# Designing a minibinder against a Bacillales mobile element protein

The site on this Bacillales mobile element protein poses a mixed chemical problem. Loops rich in glycine, alanine and proline, with little side-chain bulk to grip, lie near a helix bearing both acidic and basic groups. A binder has to accommodate both kinds of surface.

Target sequence: MKDTIKYVGLDVSKEKIAVAIAEEGREEPRYYGLIPHTTEAIKKLLKKLGEPSALRVCYEAGPTGYPLYRLLLSLGVHCDVIAPSLIPKRPGERIKTDRRDSIRLAHLYRAGELTSIYVPTPEDEALRDLVRAREDAKEDELRLNIA

Starting binder, a helical miniprotein of 94 residues: SAEFLYENLQEVIDILESAFPKDKEIREALEELREELERARRRGDEKEFEDVAIKLMDVLEEAWEKYGKDPEKRRELTRAMNLLMDVFDYFIFN

Modelled complex:
Amino acid sequence: MKDTIKYVGLDVSKEKIAVAIAEEGREEPRYYGLIPHTTEAIKKLLKKLGEPSALRVCYEAGPTGYPLYRLLLSLGVHCDVIAPSLIPKRPGERIKTDRRDSIRLAHLYRAGELTSIYVPTPEDEALRDLVRAREDAKEDELRLNIA
Amino acid sequence: SAEFLYENLQEVIDILESAFPKDKEIREALEELREELERARRRGDEKEFEDVAIKLMDVLEEAWEKYGKDPEKRRELTRAMNLLMDVFDYFIFN
């Protein structure tokens, strides 16, 4: 199988996603373009980029939350959510564009220089809720036994 | 619900206070946000909870920039981030 790995950097907002691609190897990342932040547009993008198993997608954690991460996983695409502030903010000045941010993400992601965060599964969330309830019950029990 | 929002945001504040007790800027920001969170709870206004979440995201980003290379602090920052992302998920779907 000769599918080249594509490292995809997404600059995600509520309404649109800027997309950049760094193919496996040493070529410069390329800007793909801007797509609407919709399930339909994301699925179309992924079909254009190739086999899901050959895609590595990342985006920075932020107020858009995890729905994009969960969608990508459901489509068989590997996704990492990136810890904020790992991209240098001052290459001389604070110049930020959706295009430039997406290109830098793709570049750093391919280079292995980004720190990802663990995104909890629904099963992990259920377990955390059970542990919290058990701890609350233990605290109540201890209070009743103090005297 | 308001209880869900309150519990998650309160825990984010607790984690960050415990992880960075010597950082005056973070501690002072968290003290202000705790007061805002208590007001949001009393008023039951979900917009005020969202405002607190956005400000906590700013604090978390600063803390990550300062301390994110320390493995112990990264673990605490990740816990806080995940709770905060659950709050943002709430506002996306509601």

All structures and changes in binding described here come from computation, not measurement. Each candidate applies several replacements to the reference, the best design so far, and they carry forward only if it becomes the new reference. Residues belong to the binder unless marked as the target's.

1. The first candidate makes M57Q in helix 3, with M85H and I92Y in helix 4. The starting binder has no reliable placement on the target, so the old contacts are unknown. Following these replacements, it is predicted to bind less tightly. The candidate also lacks a reliable placement, leaving the cause unexplained.

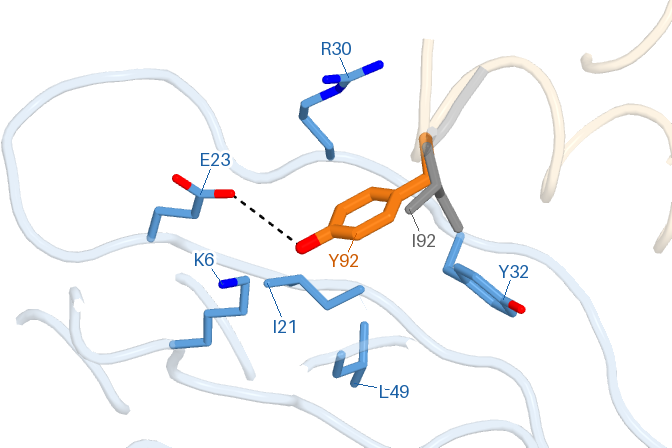
Overlay of I92Y near target I21, R30 and Y32, with the old side chain gray, the new one orange and target residues blue. Here and below, any dashes link polar atoms that lie close in one sampled model; only those that persist from model to model count as bonds in the text.

2. Next come E61A in helix 3, with D86R and I92M in helix 4, again without known prior contacts. Against the target, this candidate is predicted to perform better, and it becomes the reference. A credible complex emerges: A61 rests on target P84, and M92 on target K14 and T64. R86 lies against target E125 and forms a salt bridge with target D129, despite nearby target R128. Reversing this charge plausibly suits those acids, though no replacement is isolated.

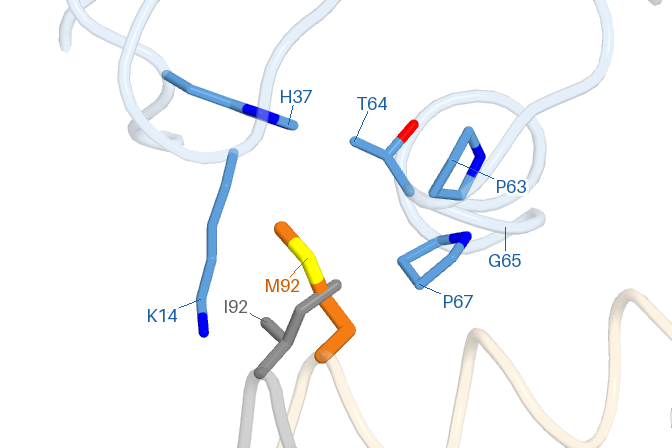
I92M with target K14, H37, T64 and P67.

3. E62R, E65P and M85Q alter a residue without steady contact, one grazing target S85, and a methionine covering target G62, G65 and Y66, respectively. If they are applied, predicted binding falls sharply. No dependable pose remains. Proline may disrupt helix 3, while glutamine may be too polar for the methionine's seat.

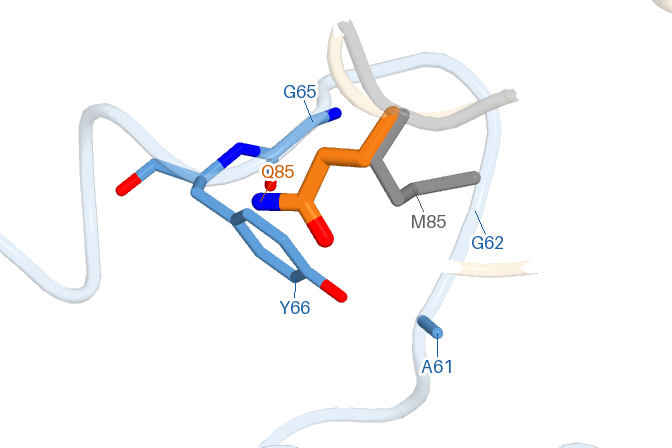
Overlay of M85Q with target G62, G65 and Y66.

4. This candidate combines E62Y, L83Y and Y90W. Only L83 has a steady partner, target R128. The computed effect on binding is detrimental. The placement becomes uncertain, so contacts cannot show which larger aromatic, if any, is responsible.

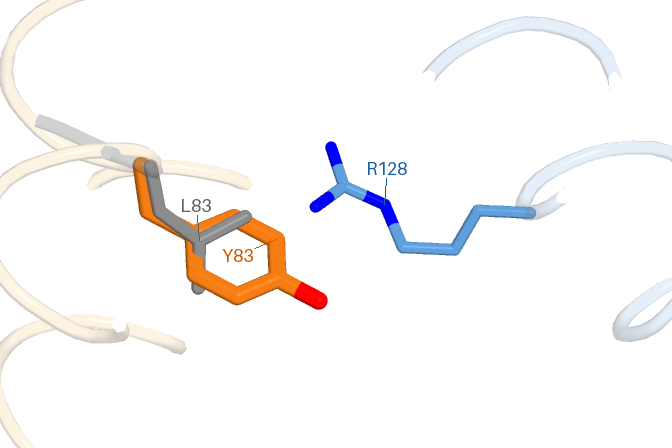
L83Y beside target R128.

5. N82S, M85Q and R86E all sit in helix 4. N82 hydrogen-bonds to target Y66 and the backbone of target Y118, M85 covers the target's glycine loop, and R86 pairs with target D129. The candidate's predicted affinity is much lower, and its pose is unresolved. Serine may be too short for asparagine's bonds, and glutamate would face the target's acids.

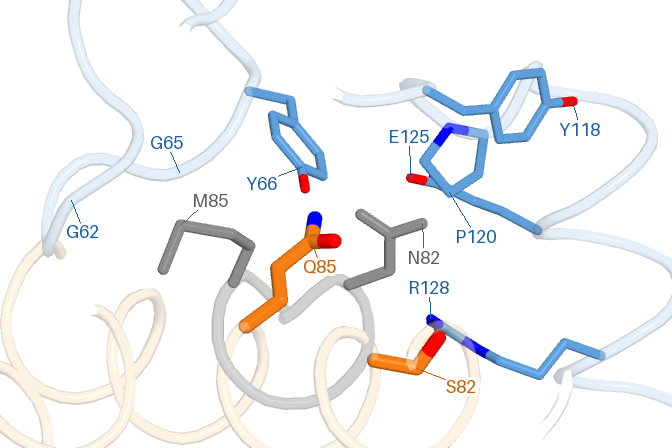
M85Q and N82S with target G62, Y66 and Y118.

6. In helix 3, M57I and A61I change residues resting on target P84, and E65N changes one brushing target S85. Compared with the reference, predicted binding is judged far worse. The model finds no convincing arrangement. Isoleucine branches close to the backbone and may fit poorly against the proline ring.

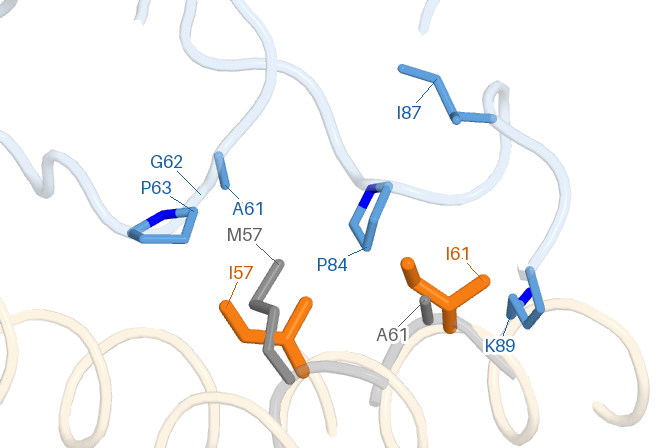
Overlay of A61I and M57I with target G62 and P84.

7. E11P replaces a helix 1 glutamate that forms salt bridges with target R128 and R132, while F88Y adds a hydroxyl to a ring lying on target G62 and P63. The binder is expected to bind much less tightly, with no settled pose. Proline removes the charge and may bend the helix; the hydroxyl could also be costly to bury.

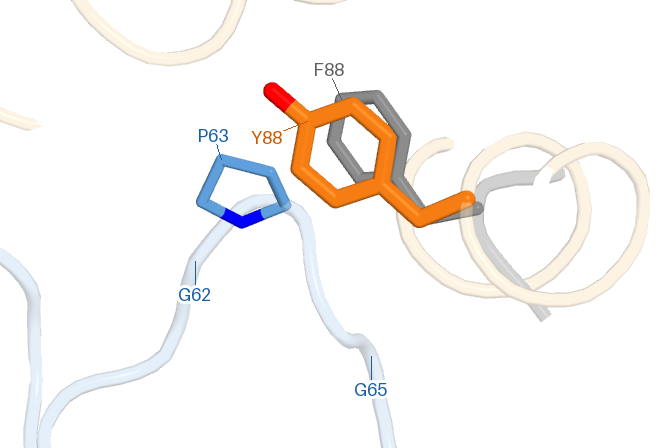
F88Y with target G62, P63 and G65.

8. E62Y, W64F and M92I come next. E62 has no steady partner, W64 touches target A83, P84 and I117, and M92 meets target K14 and T64. This candidate performs worse in the prediction. F64 keeps tryptophan's partners, Y62 reaches target L86, and I92 trades target K14 for P67. Methionine's reach may matter, but the contacts offer no clear explanation.

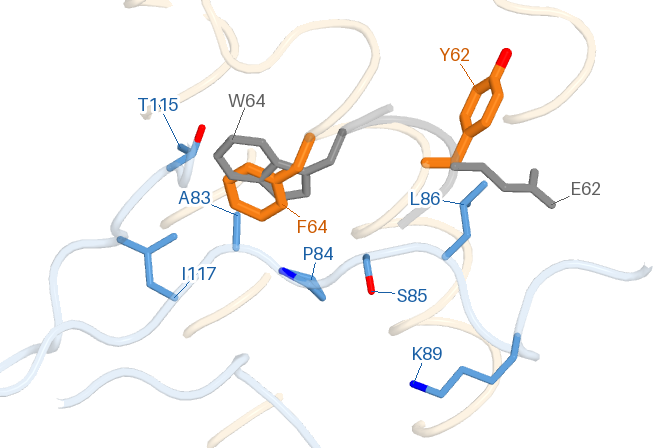
W64F and E62Y with target A83, P84, L86 and I117.

9. E62L and E65D, at the interface's edge, accompany M81L, whose methionine touches target A61 and P84. With these applied, predicted binding stays about flat, and the reference stands. L62 and D65 skim target L86, while L81 contacts target A61 and I117. One nonpolar side chain seems able to substitute for another here.

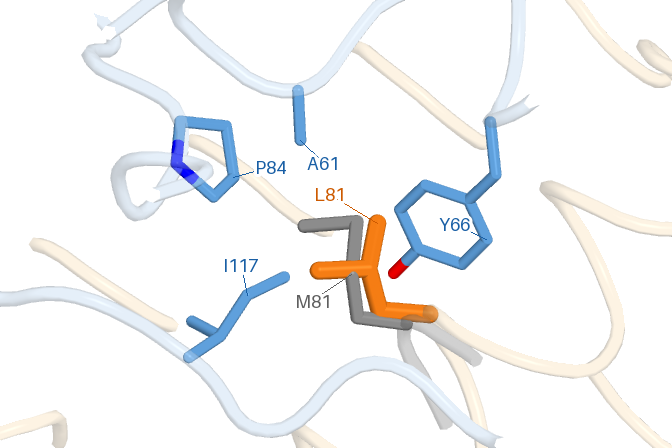
M81L with target A61, P84 and I117.

10. A61L enlarges the alanine on target P84, F88Y alters the ring on target G62 and P63, and M92I changes the residue on target K14 and T64. The predicted effect is unfavorable, and the pose becomes unreliable. Each position has now changed in another losing candidate, so blame cannot be assigned.

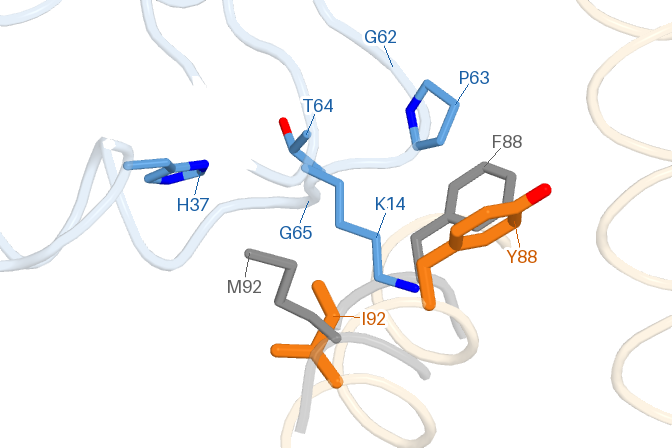
M92I and F88Y with target K14, G62, P63 and T64.

11. I54K, W64F and F93L change a residue without steady contact, the tryptophan on target A83, P84 and I117, and a phenylalanine on target P67. Modelled affinity is much higher, making this the reference. F64 retains target A83 and P84, while K54 and L93 have no steady partners. The contacts do not explain the gain, and W64F also appeared in the weaker candidate 8.

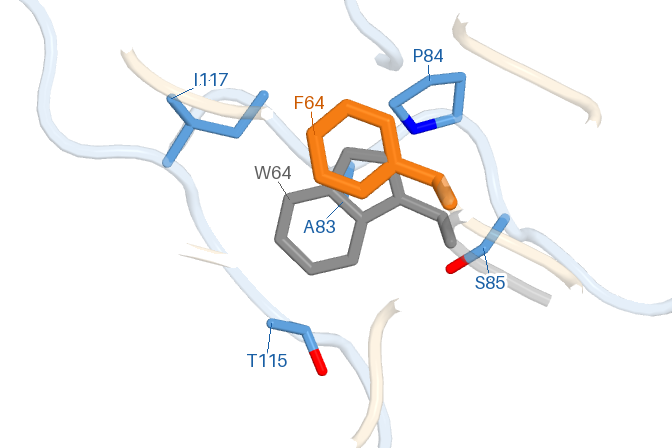
W64F with target A83, P84 and I117.

12. E35R alters a helix 2 residue without target contact, and M57Y replaces a methionine now lying on target G62 and P84. Predicted binding is judged better, and both carry forward. Y57 keeps those partners, adds target A61 and hydrogen-bonds to its backbone. Since R35 makes no steady contact, tyrosine is the likelier contributor, offering a flat ring and a polar tip to an exposed loop.

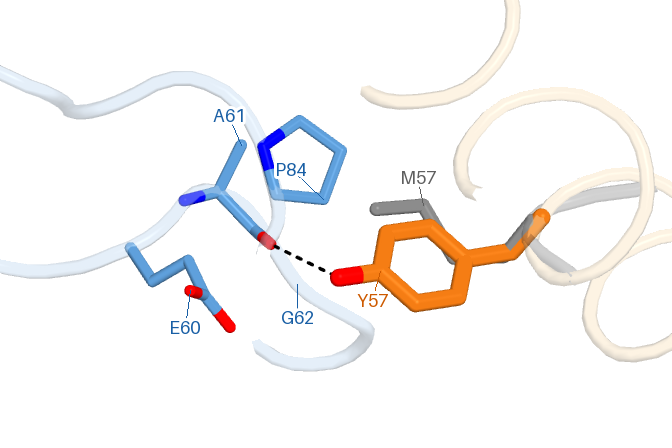
M57Y with target A61, G62 and P84.

13. T78Y, L83Y and F88L lie along helix 4. T78 grazes target I117 and Y118, L83 meets target R128, and F88 covers target G62 and P63. The binder is predicted to bind far less tightly and loses its defined placement. Tyrosine may crowd position 78, or leucine may cover the loop less well than a flat ring.

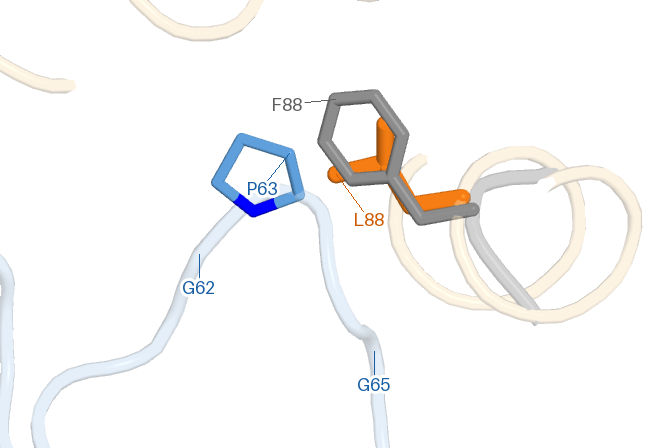
Overlay of F88L with target G62, P63 and G65.

14. E3R and Q10R change helix 1 residues without steady partners, while M81L revisits the methionine on target A61 and P84. This candidate is predicted to perform better and becomes the reference. R3 forms a salt bridge with target D136, R10 stays unengaged, and L81 adds target I117, although M85 leaves target G65. Since M81L was part of a neutral set earlier, the arginines may contribute.

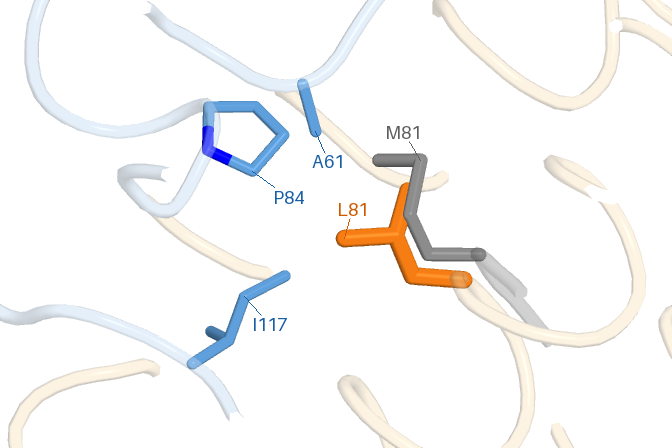
M81L packing among target A61, P84 and I117.

15. E11N, L83Q and F88R alter the glutamate paired with target R128 and R132, the leucine on target R128, and the ring on target G62 and P63. If they are applied, computed binding drops steeply. No trustworthy pose survives, perhaps because charge pairing is removed while nonpolar contacts turn polar.

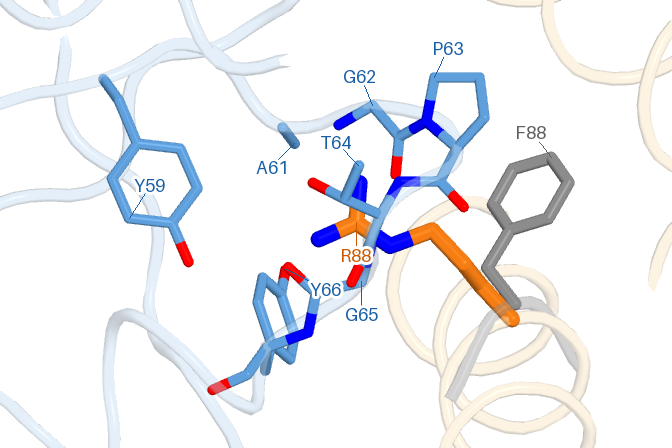
Overlay of F88R with target G62, P63 and Y66.

16. L33A in helix 2 and G44R in a loop, both without steady target contact, join L83Y, where leucine touches target R128. The predicted effect is roughly neutral, so the reference stays. Y83 keeps that partner, M85 gains target A61 and G65, and R3 loses its salt bridge. Tyrosine therefore seems tolerable at 83, at least in this combination.

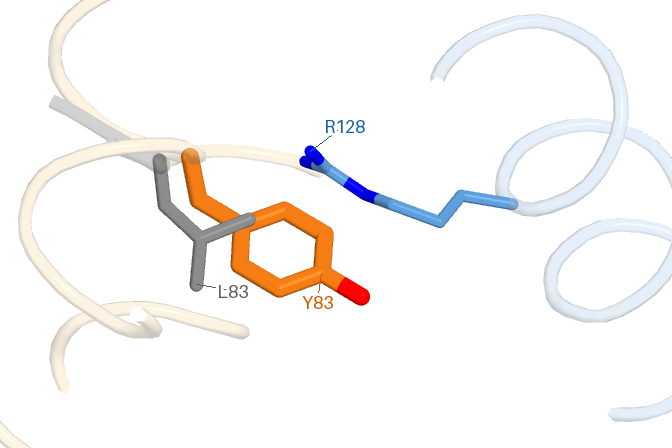
L83Y next to target R128.

17. L83Y returns with L60F in helix 3. L83 touches target R128, whereas L60 has no steady target contact. Predicted affinity is much lower. Neither new ring engages the target, and L81 loses target A61 and I117, although D89 gains a salt bridge with target R70. Given candidate 16, suspicion falls on F60, which may disturb the binder's own packing.

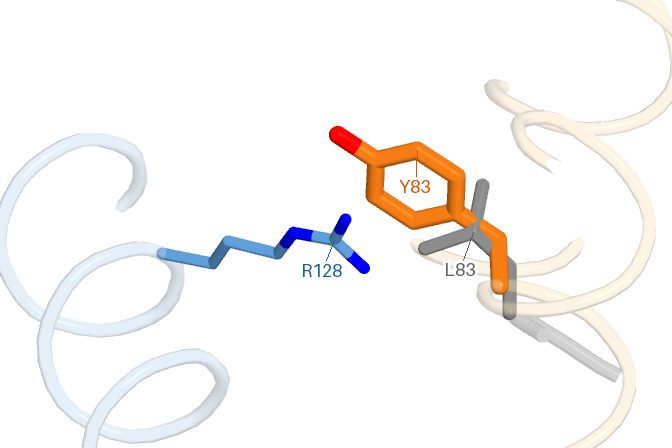
L83Y and target R128.

18. F64W, E65G and R86D change the ring on target A83 and P84, a glutamate grazing target S85 and K89, and the arginine paired with target D129. Computed binding is judged far worse. W64 adds target I117, and G65 makes no steady contact. D86 pairs with target R128 but sits near the like-charged target E125, while N82 loses its backbone bond to target Y118. Charge repulsion and a glycine-loosened helix are both plausible causes.

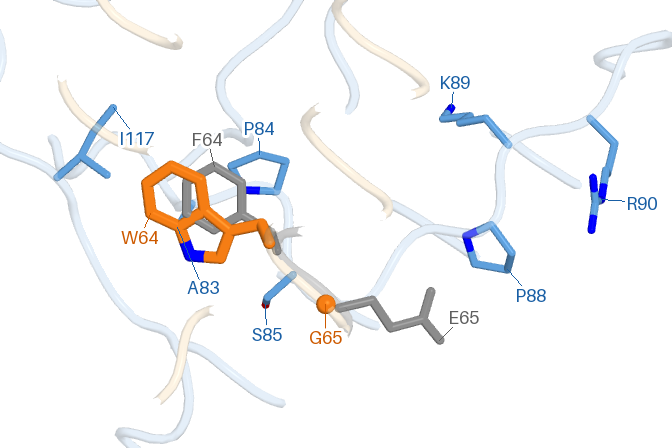
F64W and E65G with target A83, P84, S85 and K89.

The best design overall is candidate 14, which incorporates candidates 2, 11 and 12. It has a confidently modelled interface and is predicted to bind far better than the start.

Final sequence: SARFLYENLREVIDILESAFPKDKEIREALEELRRELERARRRGDEKEFEDVAKKLYDVLAEAFEKYGKDPEKRRELTRALNLLMRVFDYFMLN

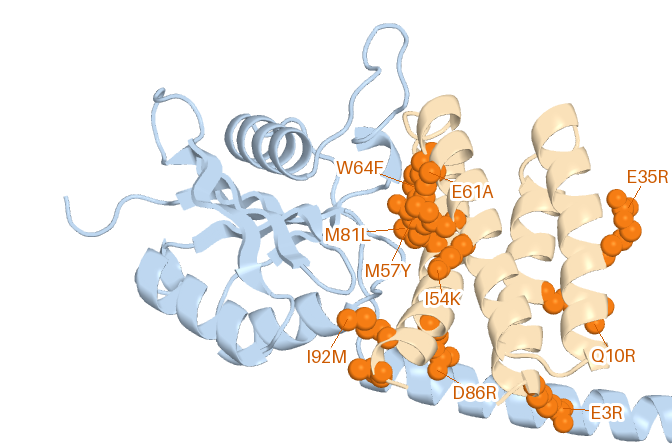
The final complex, with the target pale blue, the binder pale orange and side chains that differ from the start as orange spheres.

The predictions favor mostly nonpolar coverage of the target's loops, though grouped replacements leave individual preferences tentative. Around target A61 and P84, they favor tyrosine at 57, a small residue at 61, phenylalanine at 64, and leucine or methionine at 81. Along the target stretch from G62 to P67, they favor M85, F88 and M92, with N82 hydrogen-bonding to target Y66 and Y118.

On the target's charged helix, they favor E11 opposite target R128 and R132, R86 opposite target D129, and, less certainly, R3 opposite target D136. They argue against acids at 86, polar residues at 85 or 88, added bulk at 60 or 61, and proline or glycine at the helical positions tried.